Side-chain chemistry at a minibinder interface with RimM

A surface that mixes exposed hydrocarbon with charged groups poses a chemical problem: a binder must cover the nonpolar side chains without leaving their polar neighbours stripped of water and unpartnered. The site considered here, on the bacterial ribosome maturation factor RimM, is such a surface, with glutamates interspersed among the hydrophobic residues of its strands and loops.

The target sequence is: MTSIDSNNLVEIGFLKKPFGLKGHLRFHQHSPELGTIFKVSKIYVESKEFNIEEVRDDLNSPIIKLSGLNTKEAASSLSNKQVHIAKNDLPDAPLGKYYQSDLINSDVINNGNIIGSIKEIIETGENNVYVISLKDGGEILVPNVPEFILKVDIANNIIEIIMPEVI

The starting design is a helical minibinder of 89 residues: MKEEKEKPKKALLKIAKGFGKSPKYFSLLLGVPLEEAEEIKKNFPEFMKIAEKYAEELGKMKFKSEKELLKEAILMVKKAVKEWEELNQ

Predicted starting complex, target first:
């Protein structure tokens, strides 16, 4: 029997508020350009597996229906929960695109020197925030903005940054 | 000792203290206008009093992961900035 653990799950978004009375929920996509939620048939919420009955594109956000959630009350119980998929179920990213999970453990370069690696990525509804574990110990937070992210090289697992002046 | 409560407090206060040293970096980290971040730097002791209040609140919370702790710390510093704005408008 295969068990699902956190090392084999990739966060792709989170469930928003209920839509209607029959168990539908709006869905926030972390990377809408990848369209992952439209390409998979099952997801995990708090490590529990749910099959997708329906996902609709909508101007505001996708609307998703999970099997077994048939009332507004059931949908509400999952509001604001993170949505994951199994790493093996990830669709191939479109050419020139990448998953945030592809950045975990990438080397971080500053002025030609490896200074650490990506430990974690925090989605706050604004810019993503990279948590970088430094070689000499400690951590820094770097927002994903052009002022600090110079280059993302997925093929070589490298991210080049401008080092924040204050840690 | 109450050391399990100190880690969330330290995380929040480290972020908040950044306004005193690098307002541009922390304005981008938190999505706060640069001019507001510069004003916070000029009035740093008063801002830190507000941040300490939110640090105490964060220390009362439980987190399932370091990721969730950092996310909440960031959000509470944003609340401290908003309270600062309201008191100085």
């Amino acid at each position: 029997m295969t068990s699902i653990d956190s090392n084999n799950l990739v966060e792709i978004g989170f469930l928003k508020k209920p839509f209607g009375l029959k168990g539908h929920l709006r869905f926030h996509q972390h990377s809408p350009e990848l369209g992952t939620i439209f390409k998979v048939s099952k997801i995990y919420v708090e490590s529990k597996e749910f099959n997708i009955e329906e996902v609709r594109d909508d101007l505001n956000s996708p609307i998703i229906k999970l099997s077994g959630l048939n009332t507004k009350e059931a949908a509400s119980s999952l509001s604001n929960k993170q949505v994951h998929i199994a790493k093996n179920d990830l669709p191939d990213a479109p050419l020139g695109k990448y998953y945030q999970s592809d950045l975990i453990n990438s080397d971080v370069i500053n002025n030609g020197n490896i200074i650490g690696s990506i430990k974690e990525i925090i989605e706050t509804g604004e810019n993503n925030v990279y948590v970088i574990s430094l070689k000499d110990g400690g951590e820094i937070l770097v927002p994903n903005v052009p002022e600090f992210i110079l280059k993302v090289d997925i093929a070589n697992n490298i991210i080049e940054i401008i080092m924040p002046e204050v840690i | 000792m109450k050391e399990e409560k100190e880690k969330p407090k330290k995380a929040l206060l480290k972020i908040a203290k950044g306004f005193g040293k690098s307002p541009k970096y922390f304005s981008l980290l938190l999505g706060v206008p640069l001019e507001e971040a510069e004003e916070i730097k000029k009035n740093f002791p008063e801002f830190m009093k507000i941040a300490e209040k939110y640090a105490e609140e964060l220390g009362k919370m439980k987190f399932k992961s370091e990721k969730e702790l950092l996310k909440e710390a960031i959000l509470m510093v944003k609340k401290a900035v908003k309270e600062w704005e309201e008191l100085n408008q």

All structures, and every gain, loss or lack of change described here, are computed estimates rather than measurements. Each candidate is made from, and compared with, the best design so far, and its swaps are kept only where stated. Residues numbered above 100 belong to the target, and all others named belong to the binder.

1. With Ile15→Leu and Leu70→Ala, the candidate comes out behind in the prediction. Ile15 in helix 1 rests against target Leu141, and Leu70 in helix 5 against Ile122, whereas their replacements only graze these partners. Looser hydrophobic packing is the likely cost, though it cannot be assigned to either swap alone.

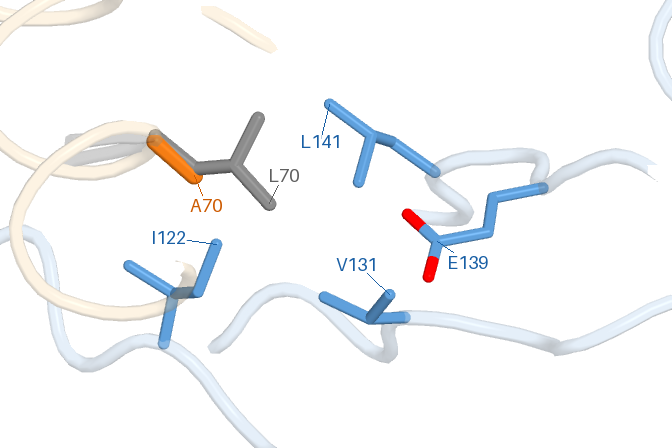
Leu70→Ala, with the old side chain gray, the new one orange, and target Ile122, Val131, Glu139 and Leu141 blue. Each close-up shows one of several predicted models, with close polar atoms joined by dashes; a bond that most other predictions lack is treated as absent in the text.

2. Lys67→Phe is predicted to diminish binding. The helix 5 lysine lies against target Glu120 and forms a salt bridge with it. The ring spreads over Glu120, Ile121 and Ile122 but cannot pair with a charge, and Leu29 loses contact with Pro143. Broader coverage apparently does not repay the lost polar interaction.

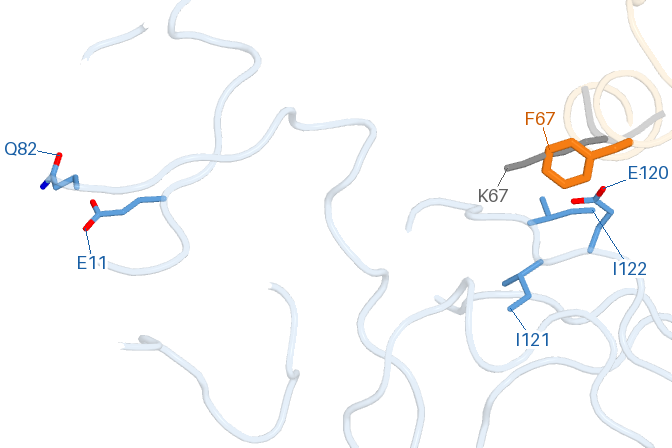
Lys67→Phe beside target Glu120, Ile121 and Ile122.

3. Met76→Leu leaves the modelled interaction essentially unchanged. Neither side chain at this helix 5 position keeps in contact with RimM. Elsewhere, Lys21 gains contact with Ile167 while Ser22 leaves Val166.

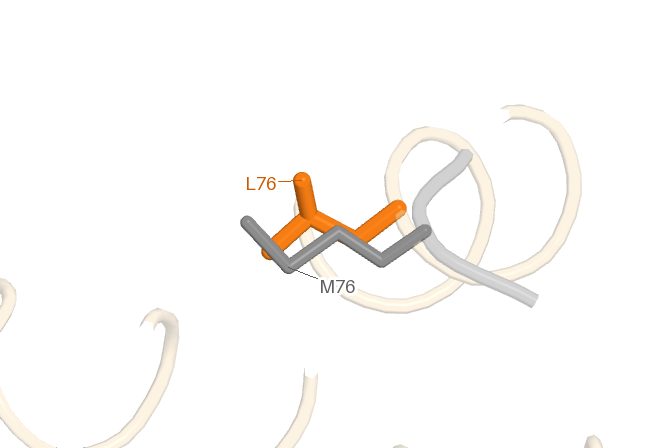
Met76→Leu, with no target residue near enough to draw.

4. Glu66→His is expected to enhance affinity. The helix 5 glutamate forms a salt bridge with target Lys119 but also sits near the like charge of Glu139. Histidine gives up the bridge to lie against Glu139 and hydrogen-bond with it, so relief of repulsion plausibly contributes. Lys14 also gains a bond to the Glu139 backbone, and Tyr25 settles against Leu141. His66 is carried forward.

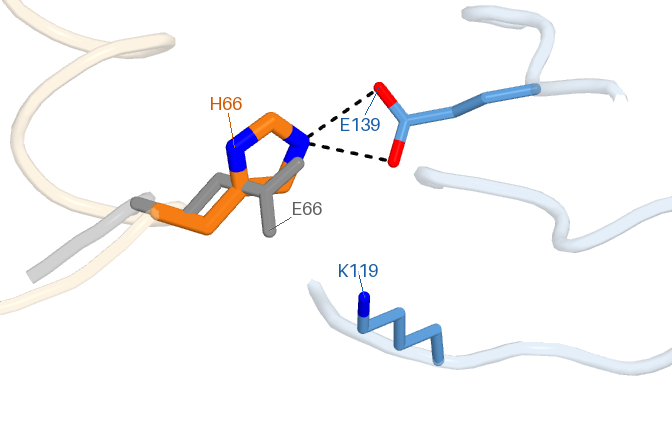
Glu66→His near target Lys119 and Glu139.

5. With Leu28→Phe and Leu29→Asp, the modelled interaction gets far weaker. Beforehand, these helix 2 leucines cover a largely nonpolar patch, Leu28 meeting Val145, Glu147 and Phe148, and Leu29 meeting Val129 and Pro143. The candidate cannot be placed reliably on RimM, so its contacts are unknown. Burying a carboxylate there is probably costly, although the larger ring may also interfere.

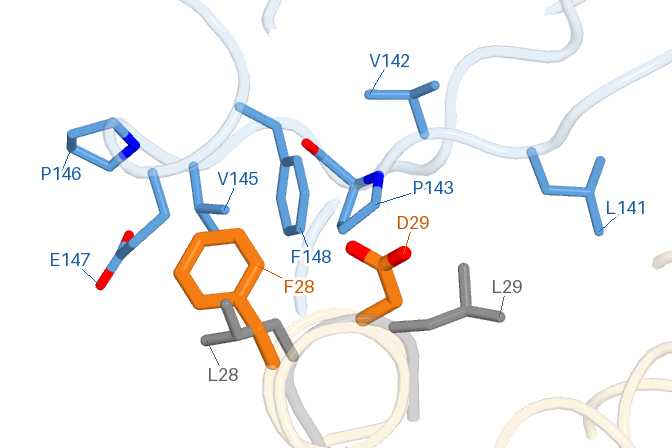
Leu28→Phe and Leu29→Asp laid onto the earlier design's pose, near target Leu141, Pro143, Val145, Glu147 and Phe148.

6. Combining Lys14→Met with Lys67→Phe puts the candidate far behind in the prediction. The lysines hydrogen-bond to the target backbone, Lys14 from helix 1 at Glu139 and Lys67 at Ile121. Met14 has no lasting contact, while Phe67 lies against Lys119, Glu120 and Val131 without such a bond. Ile15 and Tyr25 also lose their packing against Leu141, suggesting that the polar links help position the hydrophobic ones.

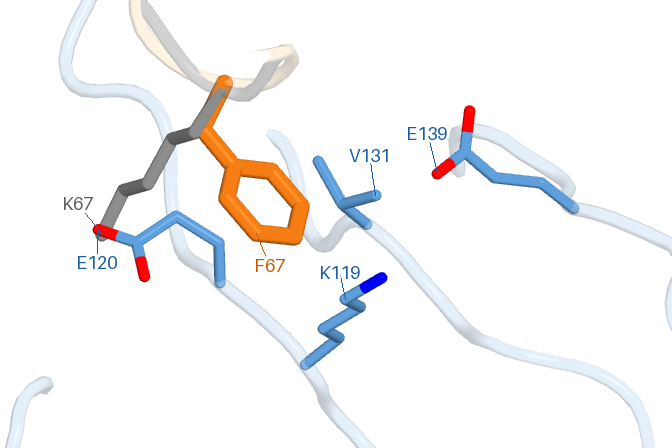
Lys67→Phe near target Lys119, Glu120, Val131 and Glu139, with the old binder laid onto the new pose.

7. Gly18→Asn and His66→Arg together are predicted to boost binding. Gly18 in helix 1 scarcely reaches Val166, whereas asparagine rests against it and hydrogen-bonds to the backbone of Ile167, at the end of the target chain. Arg66 forms a salt bridge with Glu139 in place of the histidine's hydrogen bond, and Ile74 gains contact with Ile122. Either swap could be responsible, and both are kept.

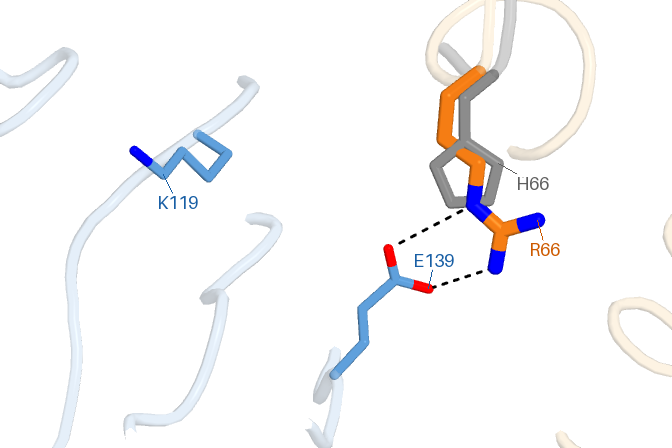
His66→Arg near target Lys119 and Glu139.

8. After Ser22→Asn and Leu28→Ala, expected affinity stays about the same. In the loop, Ser22 only brushes Glu165, while asparagine bonds to its backbone. Ala28 keeps the leucine's backbone hydrogen bond to Asn127 and its contact with Val145, but trades Glu147 and Phe148 for Pro143. A gain may offset a loss, or both swaps may matter little.

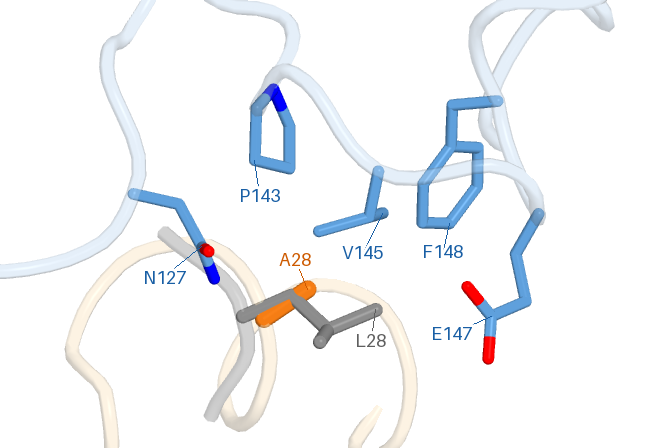
Leu28→Ala among target Asn127, Pro143, Val145, Glu147 and Phe148.

9. With Phe19→Val and Arg66→His, the candidate comes out ahead in the prediction. Position 66 returns from a salt bridge to a hydrogen bond and close contact with Glu139. Neither residue at position 19, in helix 1, engages RimM steadily, so any effect there is presumably indirect. Lys21 gains a bond to the Val166 backbone as Leu28 loses its bond to Asn127. The contacts do not single out a cause, and both swaps are carried forward.

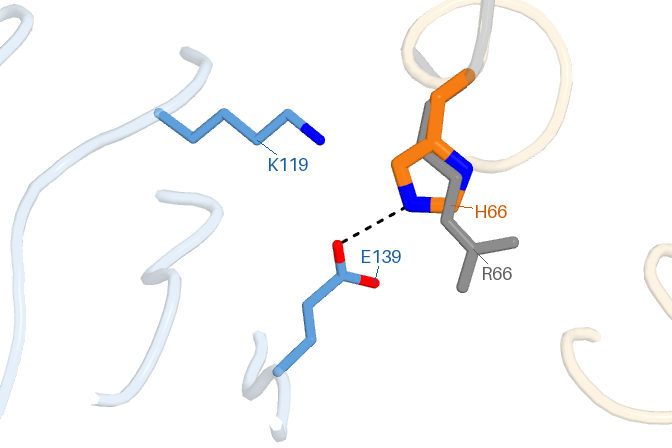
Arg66→His near target Lys119 and Glu139, with the old binder laid onto the new pose.

10. Asn18→Gly and His66→Lys together are expected to reduce affinity. Glycine gives up the asparagine's packing and hydrogen bond with Ile167, and Lys21 loses both its bond to Val166 and its contact with Ile167. Lys66 replaces the histidine's contacts with a salt bridge to Glu139. A looser hold on the target's tail is a reasonable explanation, but the lysine may share the cost.

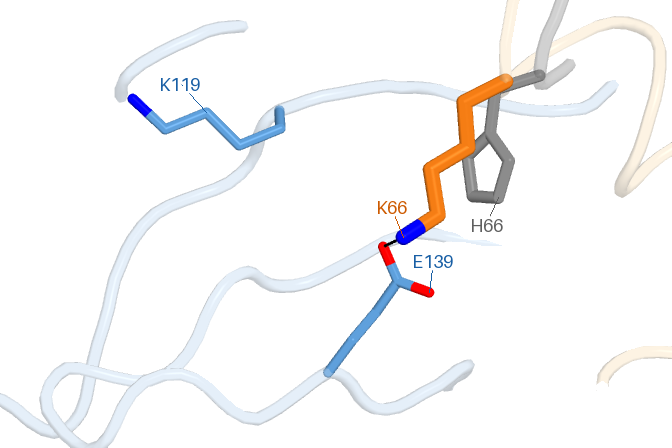
His66→Lys near target Lys119 and Glu139.

11. Leu29→Val with Lys67→Leu makes the modelled interaction weaker. The shorter valine meets Pro143 instead of Val129. Leu67 preserves contact with Glu120 and Ile122 but lacks the amine that can bond to the Ile121 backbone. Elsewhere, a salt bridge forms between Lys24 and Glu147 while that between Lys78 and Glu126 disappears. The result fits a preference for lysine at position 67 without isolating it.

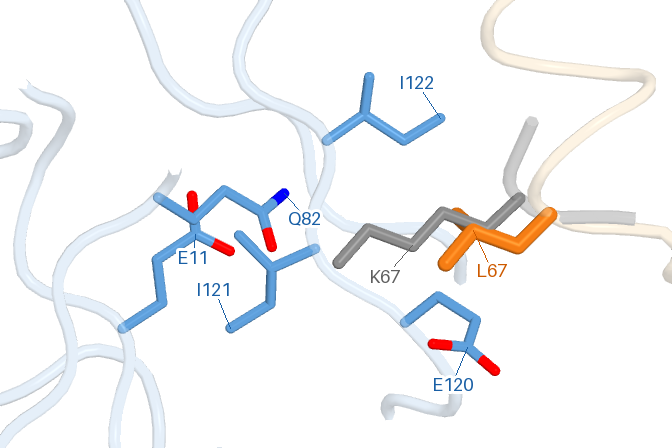
Lys67→Leu beside target Glu120, Ile121 and Ile122.

12. The pair Asn18→Met and Lys24→Glu is predicted to diminish binding. Methionine touches Val166 but lacks the asparagine's bond to Ile167, and Lys21 loses interactions along the tail. In helix 2, Lys24 lies against Glu147, whereas Glu24 hardly meets it, perhaps because like charges repel. Both swaps offer plausible causes.

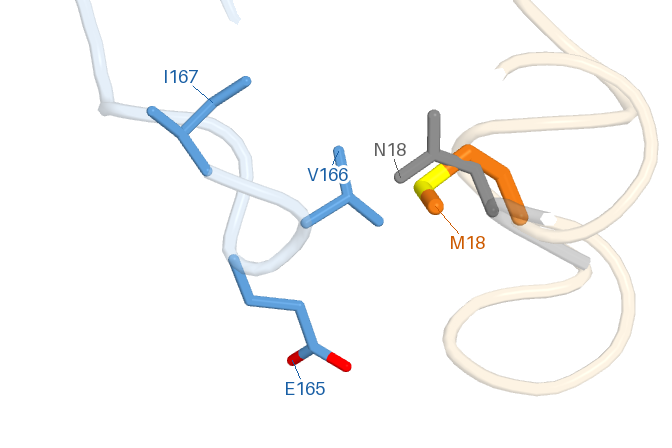
Asn18→Met beside target Glu165, Val166 and Ile167.

13. With His66→Tyr and Lys71→Leu, the candidate draws level in the prediction. Tyrosine reproduces the histidine's hydrogen bond and packing with Glu139, suggesting that either polar ring can serve. Leu71 in helix 5 retains the lysine's contact with Ile122 and adds Thr124, with no evident net benefit.

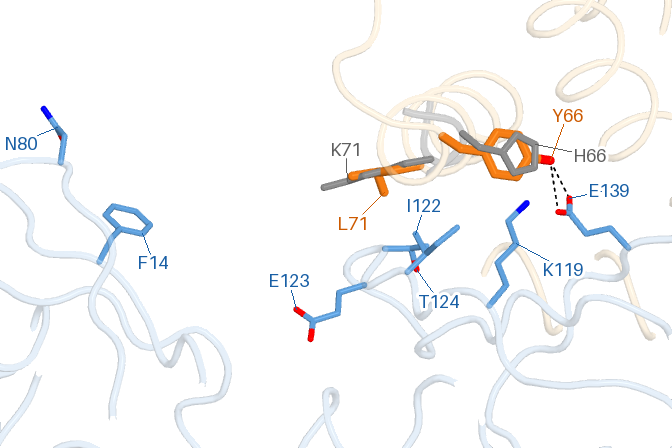
His66→Tyr and Lys71→Leu, with target Lys119, Ile122, Thr124 and Glu139.

14. Ile15→Tyr and Lys21→Phe, both in helix 1, are together expected to reduce affinity. Tyr15 still meets Leu141, and Phe21 still spans Glu165, Val166 and Ile167, but the lysine's hydrogen bond to the Val166 backbone is gone. Lys78 also exchanges its salt bridge with Glu126 for a bond to the Thr124 backbone. Altered polar pairing or extra bulk at position 15 could account for the decline.

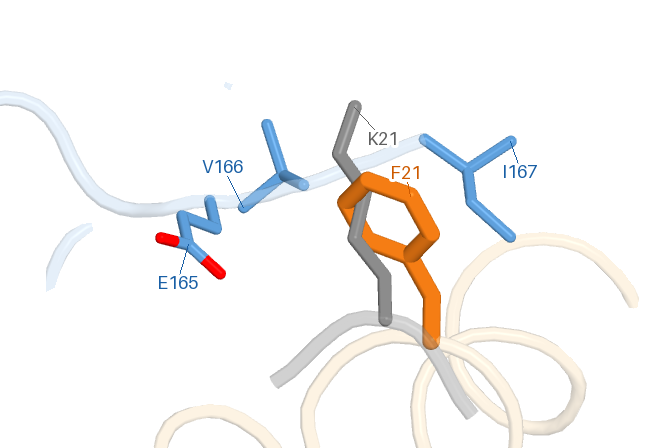
Lys21→Phe beside target Glu165, Val166 and Ile167.

15. Gly59→Ala has no clear effect on predicted binding. This helix 4 position makes no persistent target contact with or without the methyl group. New contacts elsewhere, of Ser22 with Glu165 and Ile74 with Val129, bring no apparent advantage.

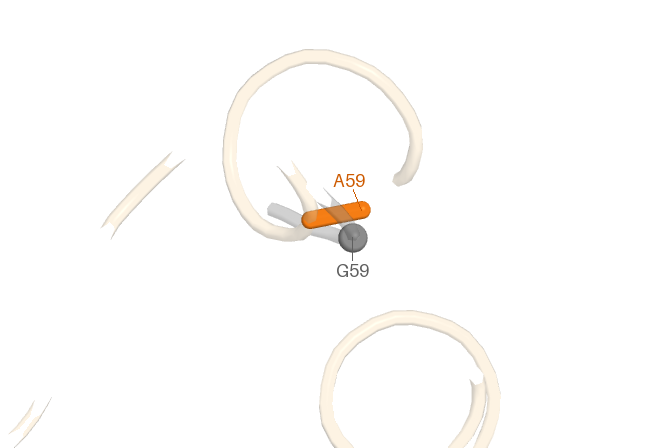
Gly59→Ala, with no target residue near enough to draw.

16. With Tyr25→Met and Leu29→Phe, the modelled interaction becomes much weaker. Tyr25 in helix 2 nestles among Leu141, Phe148, Pro164 and Val166 and hydrogen-bonds to the Leu141 backbone. Methionine keeps some of this packing but loses the bond. Phe29 extends beyond the leucine's partner, Val129, to Leu141, Pro143 and Ile167, while Lys21 loses much of its grip on the tail. Loss of the tyrosine anchor, crowding by the new ring, or both may be responsible.

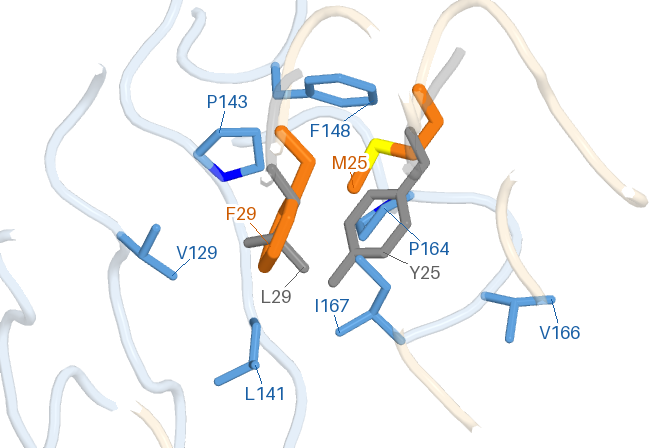
Tyr25→Met and Leu29→Phe among target Val129, Leu141, Pro143, Phe148 and Pro164.

17. Lys49→Gly leaves expected affinity about where it was. Neither residue at this helix 4 position holds a contact with RimM, and the tendency of glycine to destabilize helices carries no visible penalty here.

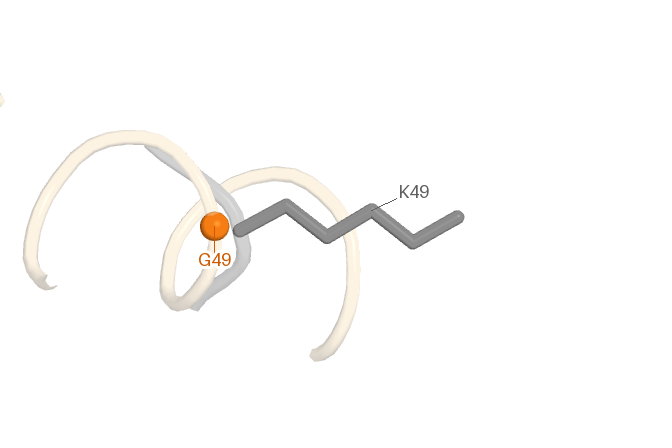
Lys49→Gly, with no target residue near enough to draw.

18. Lys64→Gln and Leu70→Ile together are roughly neutral in the prediction. Loop position 64 has no stable target partner in either form. Ile70 keeps the leucine's contact with Ile122 and exchanges Val131 for Leu141, so this patch seems to accept either branched shape.

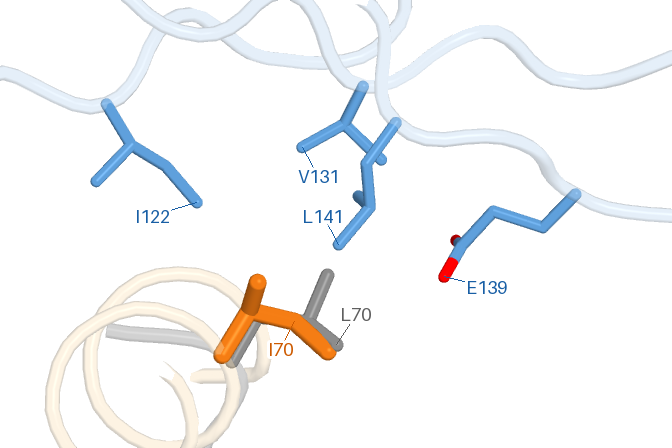
Leu70→Ile among target Ile122, Val131, Glu139 and Leu141.

The best design overall is candidate 9, which differs from the start by Gly18→Asn, Phe19→Val and Glu66→His. It comes out far ahead of the starting design in the prediction, and its interface is modelled with confidence.

Its sequence is: MKEEKEKPKKALLKIAKNVGKSPKYFSLLLGVPLEEAEEIKKNFPEFMKIAEKYAEELGKMKFKSHKELLKEAILMVKKAVKEWEELNQ

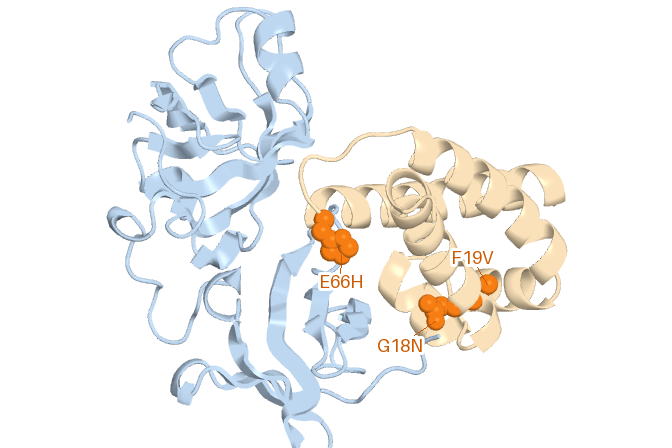
The final complex, with RimM pale blue, the binder pale orange and the side chains that differ from the start as orange spheres.

Against this site, the predictions favor a hydrophobic centre secured by hydrogen bonds to the target backbone. Tyr25 supplies both features at Leu141. Around it, aliphatic side chains cover the nonpolar surface: Ile15 on Leu141, Leu28 on Val145 and Phe148, Leu29 on Val129, and Leu70 and Ile74 on Ile122. Alanine at 28 and isoleucine at 70 appear tolerable, although each is seen only alongside another swap.

At the margins, the predictions favor hydrogen-bond donors. Lys14 and Lys67 reach the backbone of the target's strands, Asn18 and Lys21 hold the backbone of its tail, and Lys78 pairs with Glu126. Position 66 suits a donor facing Glu139, with histidine the best supported.

The clearest things to avoid, each shown by a single swap, are an acid at 66 and phenylalanine in place of Lys67. Paired swaps also argue against replacing the donors at 14, 18, 21 and 25 with nonpolar residues, and against changing Ile15 or Leu29, particularly to an acid or a large ring at 29. Swaps at 49, 59 and 76, which make no lasting contact with RimM, offer no predicted gain.